# Mutating a nanobody against an Acinetobacter Knr4/Smi1-like protein

The starting design is a 117-residue nanobody modelled against a Knr4/Smi1-like domain-containing protein from Acinetobacter sp. VT 511. All structures and outcomes here are computed, not measured.

Target sequence: MGEGCTPETQQSIEDFEQKHNVKLPAAYRALLLEFGACNFGDPALYSVKELSWAYPDFLEVYREYEKEYELPADLQPFPIGGFGEGSMAILDQNSGKVLMLIHDAGETPLREIAVDFNELMTMLAESAIWVQEQMN

Starting nanobody: QVQLQESGGGLVQPGGSLRLSCAASGFTVSSYFMRWYRQAPGEEREFVAFILAGSGTTNYADSVKGRFTISRDNGKNTLYLQMNSLKPEDTAVYFCVASIFGSPPSWGQGTQVTVSS

Structure prediction before any mutation:
Amino acid sequence: MGEGCTPETQQSIEDFEQKHNVKLPAAYRALLLEFGACNFGDPALYSVKELSWAYPDFLEVYREYEKEYELPADLQPFPIGGFGEGSMAILDQNSGKVLMLIHDAGETPLREIAVDFNELMTMLAESAIWVQEQMN
Amino acid sequence: QVQLQESGGGLVQPGGSLRLSCAASGFTVSSYFMRWYRQAPGEEREFVAFILAGSGTTNYADSVKGRFTISRDNGKNTLYLQMNSLKPEDTAVYFCVASIFGSPPSWGQGTQVTVSS
């Protein structure tokens, strides 16, 4: 585990969860405990420190999206990361899917990017390996 | 780099009007979530108004609805807050705030609004 990859503590996660009265999705929580955000790709996953600003911002914006768009009524989104272009990766806790919440959307504010968190992690790992191989 | 520069604050009598401006550089105002916040001495920062990236849908704190209007001019890359029917309780430093999901919100330095007779 490198200097830029620092696992979260259970206490830091619990402090965030208590402050916001929320539970992190299990797979995301497990990754943070084992590795930390440890980002090599796009989207970049939020650390607990980054969630401290990202989660309130998400709640504020998502409320406006709910007024603007007809979002699925059973969607239970949790923000897990940001894209370099400014959109957000969210994990839908009801379906388990990873969606892109598009920051300057026209008619289509959501796009599916992975069937679950594990597929997202596989895609990010494969992308990192591909970039390394091109540099060799 | 994101930079925000507020202007237009000052001293005004109750019932008066002011228009605040926030000149933005390093990004396009229509592509970011733009907001006004305010902070009175000894108080926490308080939400005032929001304009959504892309569509430009707006929202306001209940305390300012009907009196304040947030807008943007994409040609000038500038955010505005038109404040009408000002009250002493509107006295605060007003901040322009910009965010996008990949980075922390950026705050301007603020502009003082004082509503006093």
């Amino acid at each position: 585990m490198g200097e830029g990859c620092t696992p979260e503590t259970q206490q830091s996660i619990e402090d965030f969860e208590q402050k916001h009265n929320v539970k992190l999705p299990a797979a995301y929580r497990a990754l943070l405990l084992e590795f930390g955000a440890c980002n090599f790709g796009d989207p970049a996953l939020y650390s607990v420190k980054e969630l401290s600003w990202a989660y309130p911002d998400f709640l504020e914006v998502y409320r406006e999206y709910e007024k603007e768009y007809e979002l699925p009524a059973d969607l239970q989104p949790f923000p897990i990361g940001g894209f370099g272009e400014g959109s957000m990766a969210i994990l839908d806790q009801n379906s388990g899917k990873v969606l892109m919440l598009i920051h300057d959307a026209g008619e289509t504010p959501l796009r599916e990017i992975a069937v679950d968190f594990n597929e997202l992690m596989t895609m990010l790992a494969e992308s990192a390996i591909w970039v390394q191989e091109q540099m060799n | 780099q994101v930079q925000l520069q507020e202007s237009g604050g000052g001293l005004v009598q109750p019932g008066g009007s002011l228009r605040l401006s926030c000149a933005a550089s390093g990004f396009t105002v229509s592509s970011y979530f733009m907001r006004w916040y305010r902070q009175a001495p000894g108080e926490e920062r308080e939400f005032v108004a929001f304009i959504l990236a892309g569509s430009g849908t707006t929202n306001y704190a209940d305390s300012v609805k009907g009196r304040f209007t947030i807008s943007r001019d994409n040609g000038k890359n500038t955010l505005y807050l038109q404040m009408n029917s000002l009250k002493p309780e509107d006295t605060a430093v007003y901040f322009c705030v910009a965010s996008i999901f990949g980075s922390p919100p950026s705050w301007g330095q603020g502009t003082q609004v004082t509503v006093s007779s």

Numbering is sequential along each chain, not by an antibody scheme.

The binder's CDR2 lies along an acidic target helix: Phe50 rests on Glu60, Val61 and Glu64, Leu52 meets Tyr65 and Glu68, and Thr57 and Asn59 hydrogen-bond to Glu68 and Glu64, respectively. In CDR1, Arg35 forms salt bridges with target Asp57 and Glu60, Phe33 touches Val61, Tyr65 and His103, and the Ser31 backbone bonds to His103.

In CDR3, Ser99 bonds to target Asp57, Ile100 lies against Gly86 and His103, and Pro104 and Pro105 cover Trp53. Binder Phe101 sits among target Val61, Gly86, Ser87, Met88, Leu101 and His103, its backbone bonding to Tyr46 and Gly86.

## Phe101Ile

Phe101Ile is predicted to be strongly affinity-reducing. The variant cannot be placed reliably on the target, so its contacts are unknown. A smaller, branched side chain probably cannot fill the ring's space between target Val61, Met88 and Leu101. The start remains the running best.

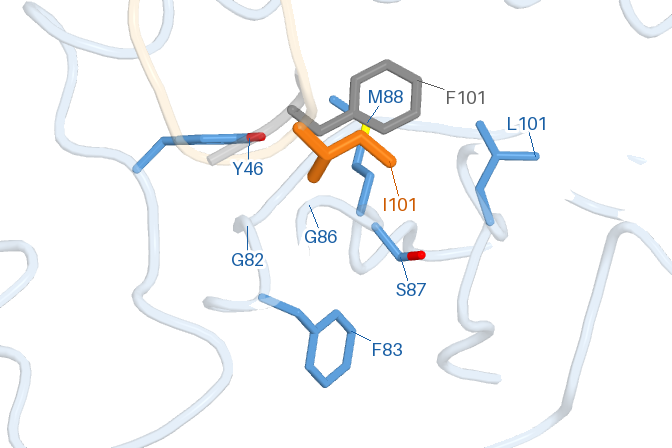
Phe101Ile laid onto the earlier pose near target Tyr46, Met88 and Leu101, with the old side chain gray, the new orange and target residues blue. Only one of the repeated predictions is pictured each time, with dashes for its possible hydrogen bonds; the discussion ignores those that don't recur across predictions.

## Thr57Arg

Following Thr57Arg, the complex shows improved predicted binding. Threonine's hydrogen bond to target Glu68 gives way to arginine packing against Lys67 and Glu68, while binder Ser55 picks up a bond to Glu68. Longer reach and positive charge plausibly suit this acidic helix. This variant becomes the running best.

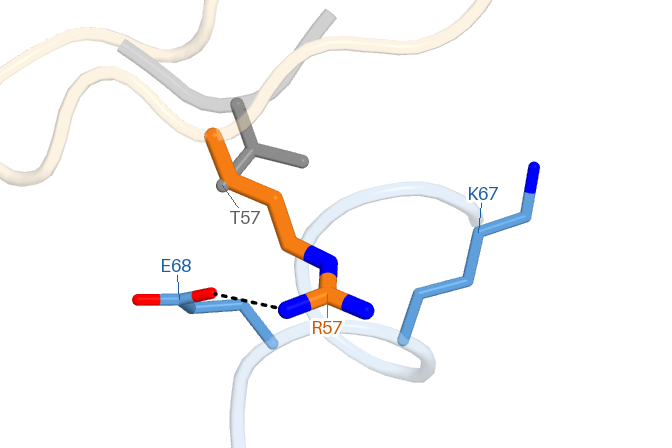
Thr57Arg beside target Lys67 and Glu68.

## Phe50Asp/Ala53Leu

Assuming the binder acquires Phe50Asp/Ala53Leu, the complex is expected to be far less stable. Previously, Phe50 covered target Val61 and Glu64, and Ala53 touched Asp104; now no dependable pose emerges. Aspartate may be repelled by the helix, or leucine may crowd the target loop. Neither is kept.

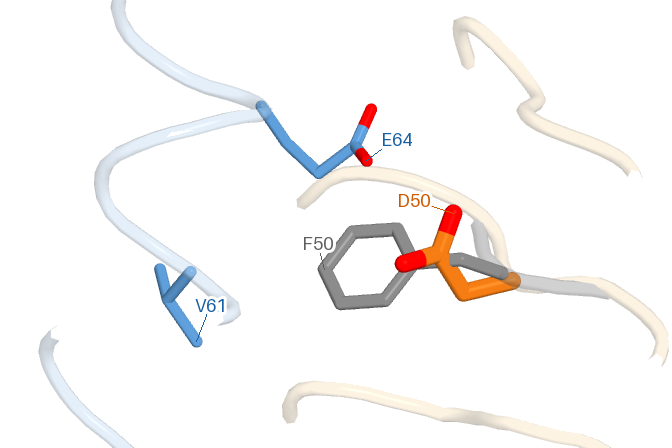
Phe50Asp superimposed on the earlier pose, with target Val61 and Glu64.

## Ser55Gly/Arg57Ser/Ile100Thr

Against the target, Ser55Gly/Arg57Ser/Ile100Thr makes for an essentially unchanged binder in the prediction. Gly55 loses the bond to target Glu68, Ser57 only grazes the helix, and Thr100 keeps Gly86 but leaves His103. Binder Ala53 gains contact with His103, while Phe33, Tyr37 and Leu52 lose some helix contacts. The contacts do not explain why these losses cost so little. The running best stands.

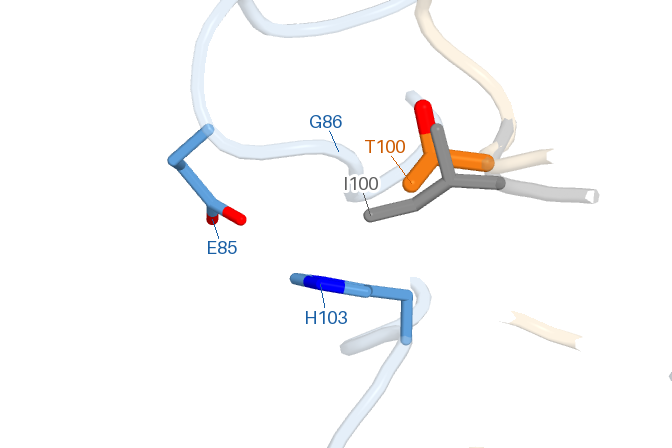
Ile100Thr near target Glu85, Gly86 and His103.

## Leu52Arg/Arg57Gly/Ile100Thr

With Leu52Arg/Arg57Gly/Ile100Thr, predicted binding improves. Arg52 retains leucine's packing on target Tyr65 and Glu68, adding a salt bridge to Glu68 and hydrogen bonds to Tyr65, Tyr69 and the Ala105 backbone. Gly57 makes no lasting contact, and Thr100 packs much as isoleucine did. The new polar network is the likeliest benefit, though it is not tested separately. All three mutations carry forward.

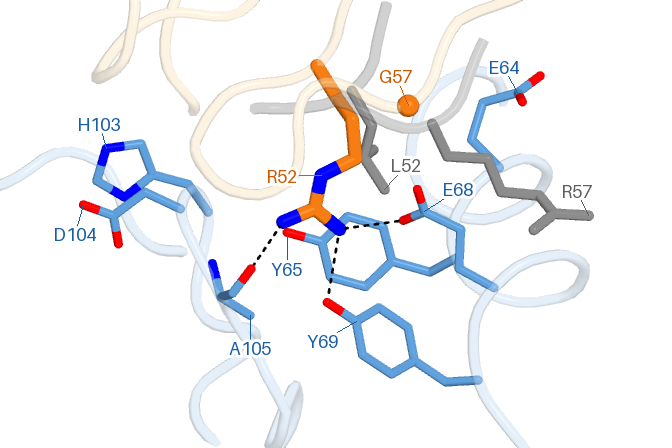
Leu52Arg and Arg57Gly with target Tyr65, Glu68, Tyr69 and Ala105.

## Arg52Leu/Ala53Pro

Carrying Arg52Leu/Ala53Pro, the binder is greatly impaired in predicted binding relative to the running best. Leu52 still lies against the target helix but cannot supply arginine's salt bridge or hydrogen bonds. Pro53 keeps alanine's contacts with target His103 and Asp104, while binder Thr100 loses His103. Both lost polar bonds and proline's rigidity may contribute, and the pair is dropped.

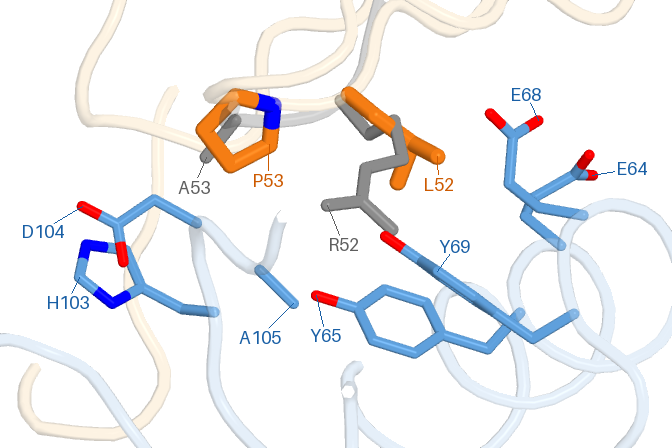
Arg52Leu/Ala53Pro among target Tyr65, Glu68, His103 and Asp104.

## Arg35Glu/Thr100Leu/Ser103Gly

Arg35Glu/Thr100Leu/Ser103Gly is computed to be sharply affinity-reducing, and yields no trustworthy pose. In the running best, which stays, Arg35 pairs with target Asp57 and Glu60, Thr100 meets Gly86 and His103, and Ser103 skims Trp53. Reversing a charge beside those carboxylates is the chief suspect, although the other mutations may add to the loss.

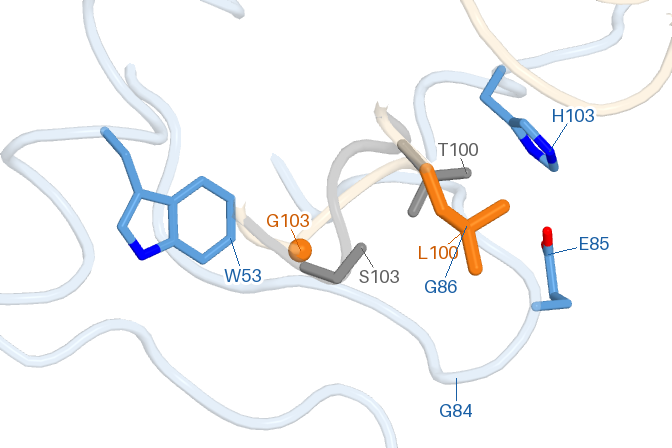
Thr100Leu and Ser103Gly laid onto the earlier pose near target Trp53, Gly86 and His103.

## Ser55Gly/Thr100Ile

Following Ser55Gly/Thr100Ile, modelled binding is severely impaired. Gly55 gives up the hydrogen bond to target Glu68, while Ile100 keeps threonine's partners, Gly86 and His103. Ser55Gly appeared earlier in a neutral variant, so either its bond matters more beside binder Arg52 or threonine suits position 100 in ways the contacts miss. Neither mutation is retained.

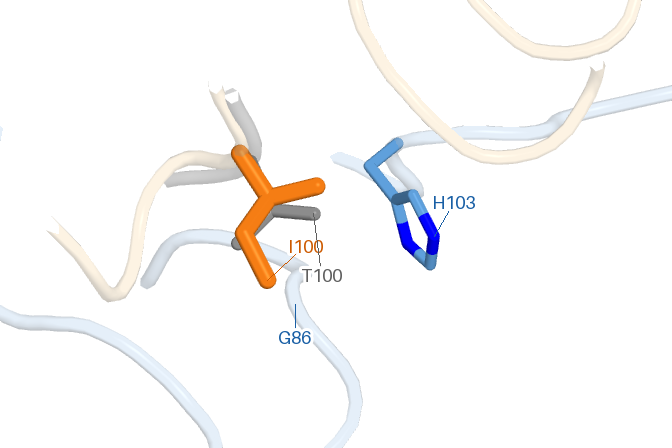
Thr100Ile against target Gly86 and His103.

## Arg52Gly/Phe101Tyr

If the binder acquires Arg52Gly/Phe101Tyr, the complex is predicted to be much less stable. Its placement is uncertain, and it is set aside. Glycine removes the side chain that bonded to target Tyr65, Glu68 and Tyr69, while tyrosine may bury an unpartnered hydroxyl near target Met88 and Leu101.

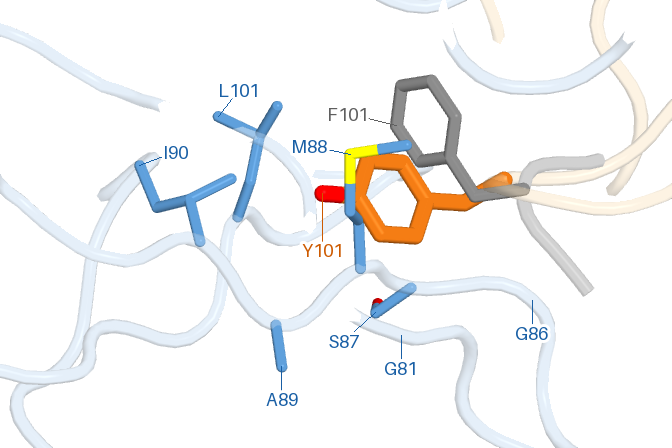
Phe101Tyr overlaid on the earlier pose near target Gly86, Met88 and Leu101.

## Arg52Lys/Thr100Ser

Arg52Lys/Thr100Ser makes for a worse predicted binder and is not kept. Lys52 preserves the salt bridge to target Glu68 and packs against Tyr65 and Tyr69, but arginine's hydrogen bonds disappear. Ser100, lacking threonine's methyl group, loses target His103. Even conservative mutations can remove useful chemistry: lysine matches arginine's charge without its broad, flat hydrogen-bonding group.

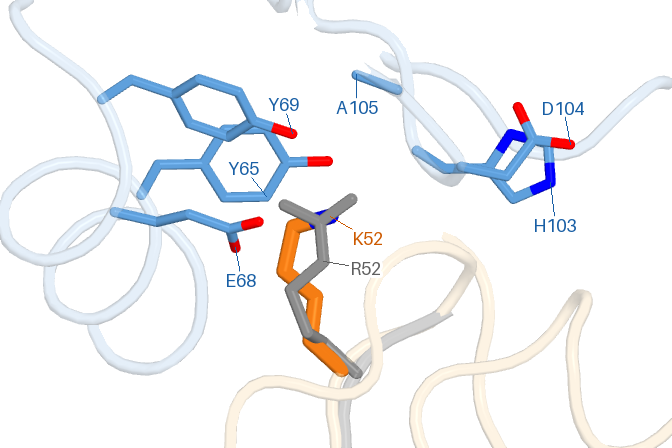
Arg52Lys with target Tyr65, Glu68, Tyr69 and Ala105.

## Arg52Lys/Phe101Ile

With Arg52Lys/Phe101Ile, computed binding suffers heavily, and no reliable pose is found. The previous Lys52 variant still docked, whereas Phe101Ile alone did not. Losing the ring beside target Val61 and Met88 is therefore probably the larger problem. The running best is unchanged.

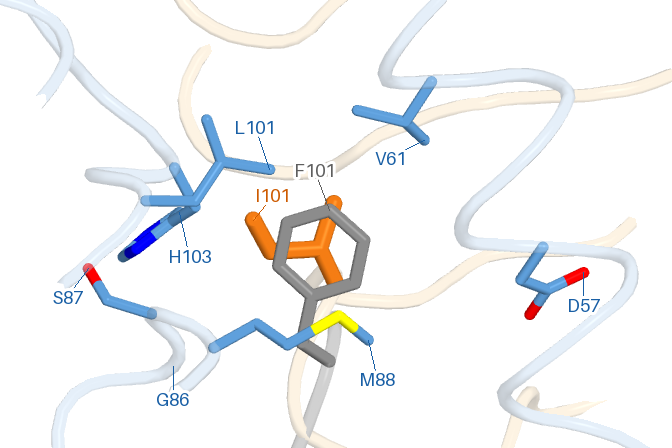
Phe101Ile among target Val61, Met88, Leu101 and His103.

## Asn59Gln/Phe101Tyr

Carrying Asn59Gln/Phe101Tyr, the binder is expected to bind far more weakly than the running best. It has no well-defined placement and is discarded. Glutamine's extra length may disrupt the bond from position 59 to target Glu64, and tyrosine's hydroxyl may again suit the largely nonpolar pocket poorly. These effects cannot be separated.

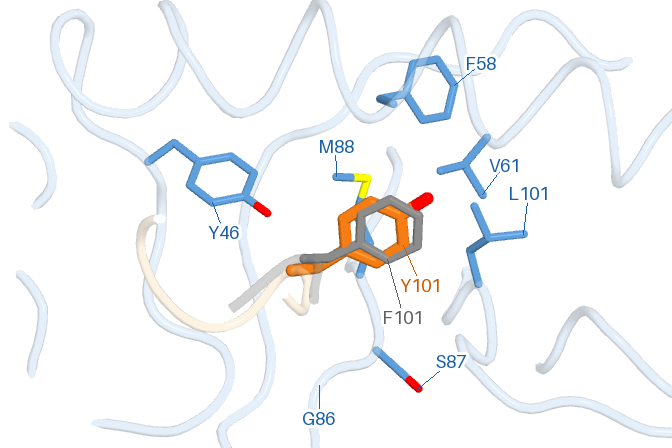
Phe101Tyr near target Phe58, Val61, Met88 and Leu101.

## Ala53Pro/Ser99Thr/Ser103Lys

Ala53Pro/Ser99Thr/Ser103Lys is modelled as strongly affinity-reducing and is not adopted. Beforehand, Ala53 touched target His103 and Asp104, Ser99 bonded to Asp57, and Ser103 brushed Trp53. Added rigidity or bulk could disturb these sites, but without a credible pose the cause stays open.

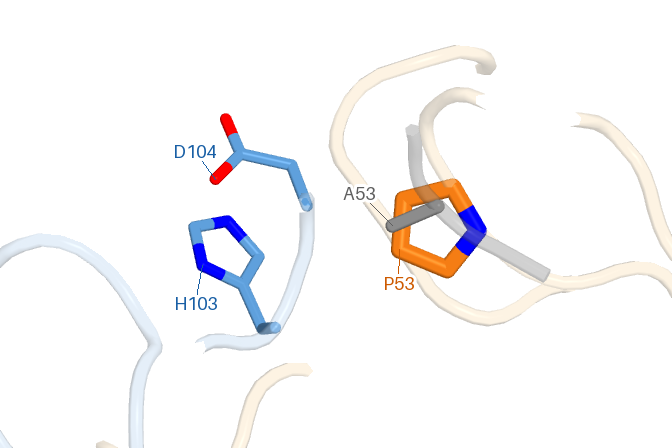
Ala53Pro beside target His103 and Asp104.

## Ala53His/Asn59Ile/Thr100Gln

Following Ala53His/Asn59Ile/Thr100Gln, predicted binding falls steeply and the pose is unresolved. Isoleucine cannot reproduce asparagine's side-chain bond to target Glu64, and larger residues at binder positions 53 and 100 may crowd target His103. None carries forward.

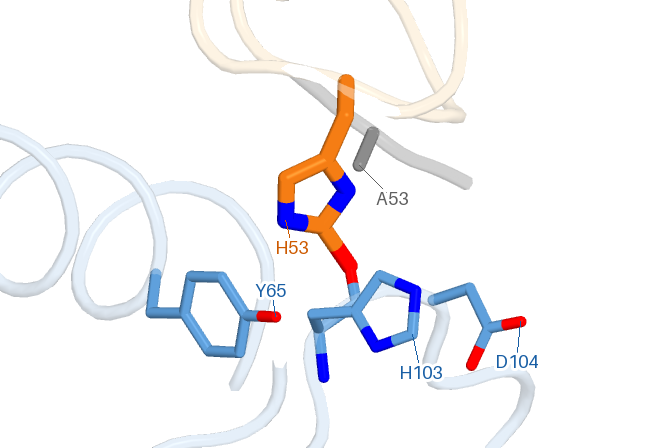
Ala53His near target Tyr65, His103 and Asp104.

## Phe101Trp/Gly102Ser

Assuming the binder acquires Phe101Trp/Gly102Ser, the complex is predicted to be more stable. Trp101 preserves phenylalanine's packing and backbone bonds, reaches target Tyr65 and adds a hydrogen bond to Asp57. Ser102, like glycine, touches the target only lightly. The larger indole ring, with its NH donor, probably explains the gain, although serine could help shape the loop. Both join the running best.

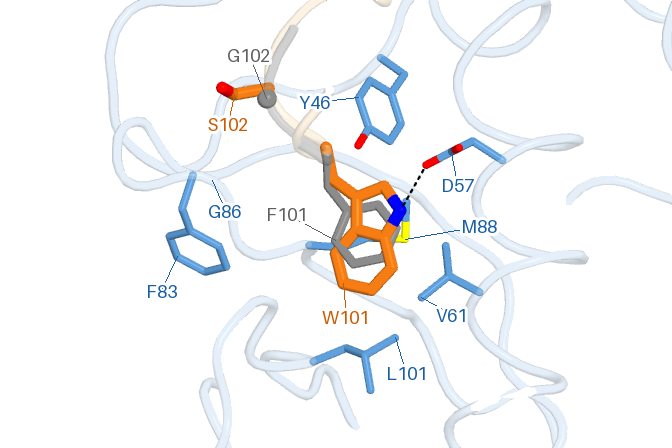
Phe101Trp/Gly102Ser with target Tyr46, Asp57, Val61 and Met88.

## Phe50Trp/Gly54Met

Against the target, Phe50Trp/Gly54Met makes for a far worse predicted binder. Trp50 trades target Val61 for Tyr65, and Met54 settles against Asp104, which glycine scarcely reached. Meanwhile, binder Ser31 loses its bond to His103, and target Glu68 loses its Ser55 bond and Arg52 packing. The extra bulk seems to displace neighbouring contacts, and the pair is dropped.

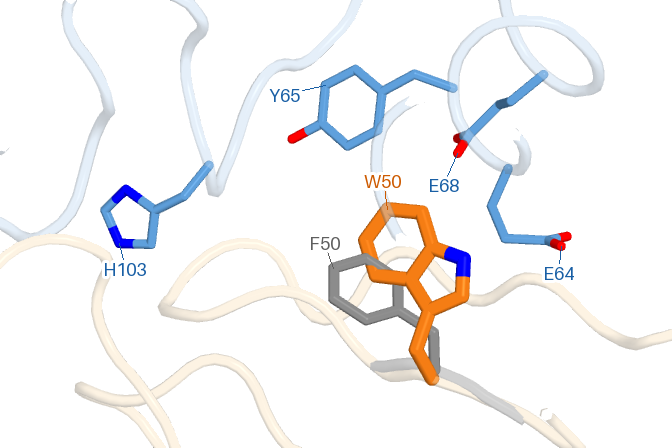
Phe50Trp, with the old binder laid onto the new pose, near target Glu64, Tyr65, Glu68 and His103.

## Ala53Pro

With Ala53Pro alone, predicted binding suffers. Proline touches target His103 and Asp104 just as alanine does, so the contacts offer no explanation. Its constrained backbone may suit CDR2 less well. Alanine stays.

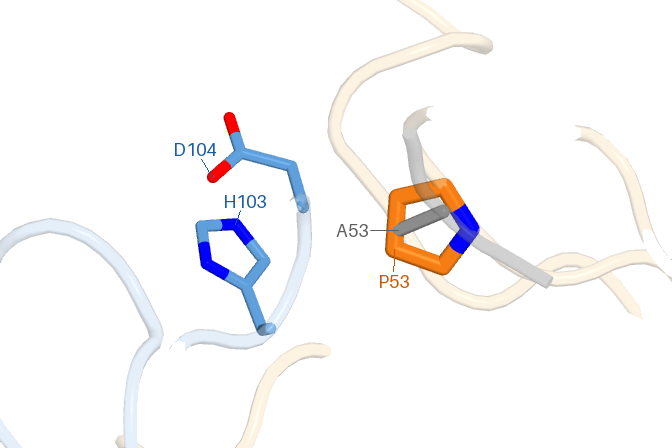
Ala53Pro against target His103 and Asp104.

## The resulting design

The overall best carries Leu52Arg/Thr57Gly/Ile100Thr/Phe101Trp/Gly102Ser relative to the start. It is predicted to bind far better, with a confidently modelled interface.

Final nanobody: QVQLQESGGGLVQPGGSLRLSCAASGFTVSSYFMRWYRQAPGEEREFVAFIRAGSGGTNYADSVKGRFTISRDNGKNTLYLQMNSLKPEDTAVYFCVASTWSSPPSWGQGTQVTVSS

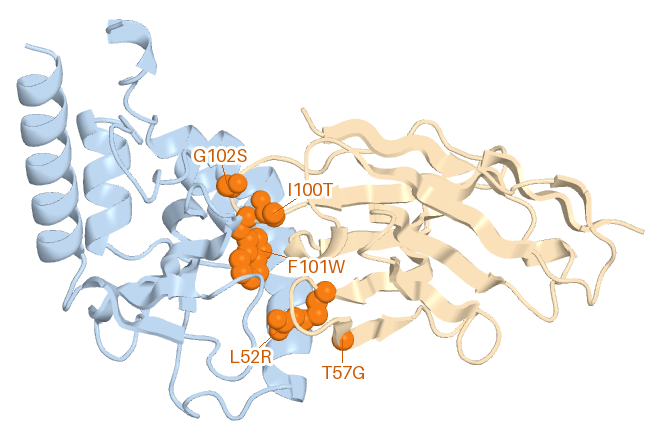
The whole final complex, with the target pale blue, the binder pale orange and side chains that differ from the start as orange spheres.

## What this target wants from a binder

The predictions favor a large aromatic residue at binder position 101, filling the pocket around target Val61, Met88, Leu101 and His103. Tryptophan, tested together with Ser102, fares best and also bonds to target Asp57.

Along the acidic helix, they favor positive charge and hydrogen-bond donors: binder Arg35 facing Asp57 and Glu60, Arg52 engaging Glu68 and Tyr69, Ser55 bonding to Glu68, and Asn59 to Glu64. Binder Phe33 and Phe50 supply nonpolar cover for target Val61, while compact Ala53 and Thr100 fit against target His103. With Arg52 and Thr100 present, binder position 57 can do without a side chain.

The predictions argue most directly against isoleucine at binder position 101 and proline at 53, each unfavorable alone. Combined mutations also suggest avoiding acidic residues at 35 or 50, tyrosine at 101, replacement of Arg52, and extra bulk at 50, 53 or 54.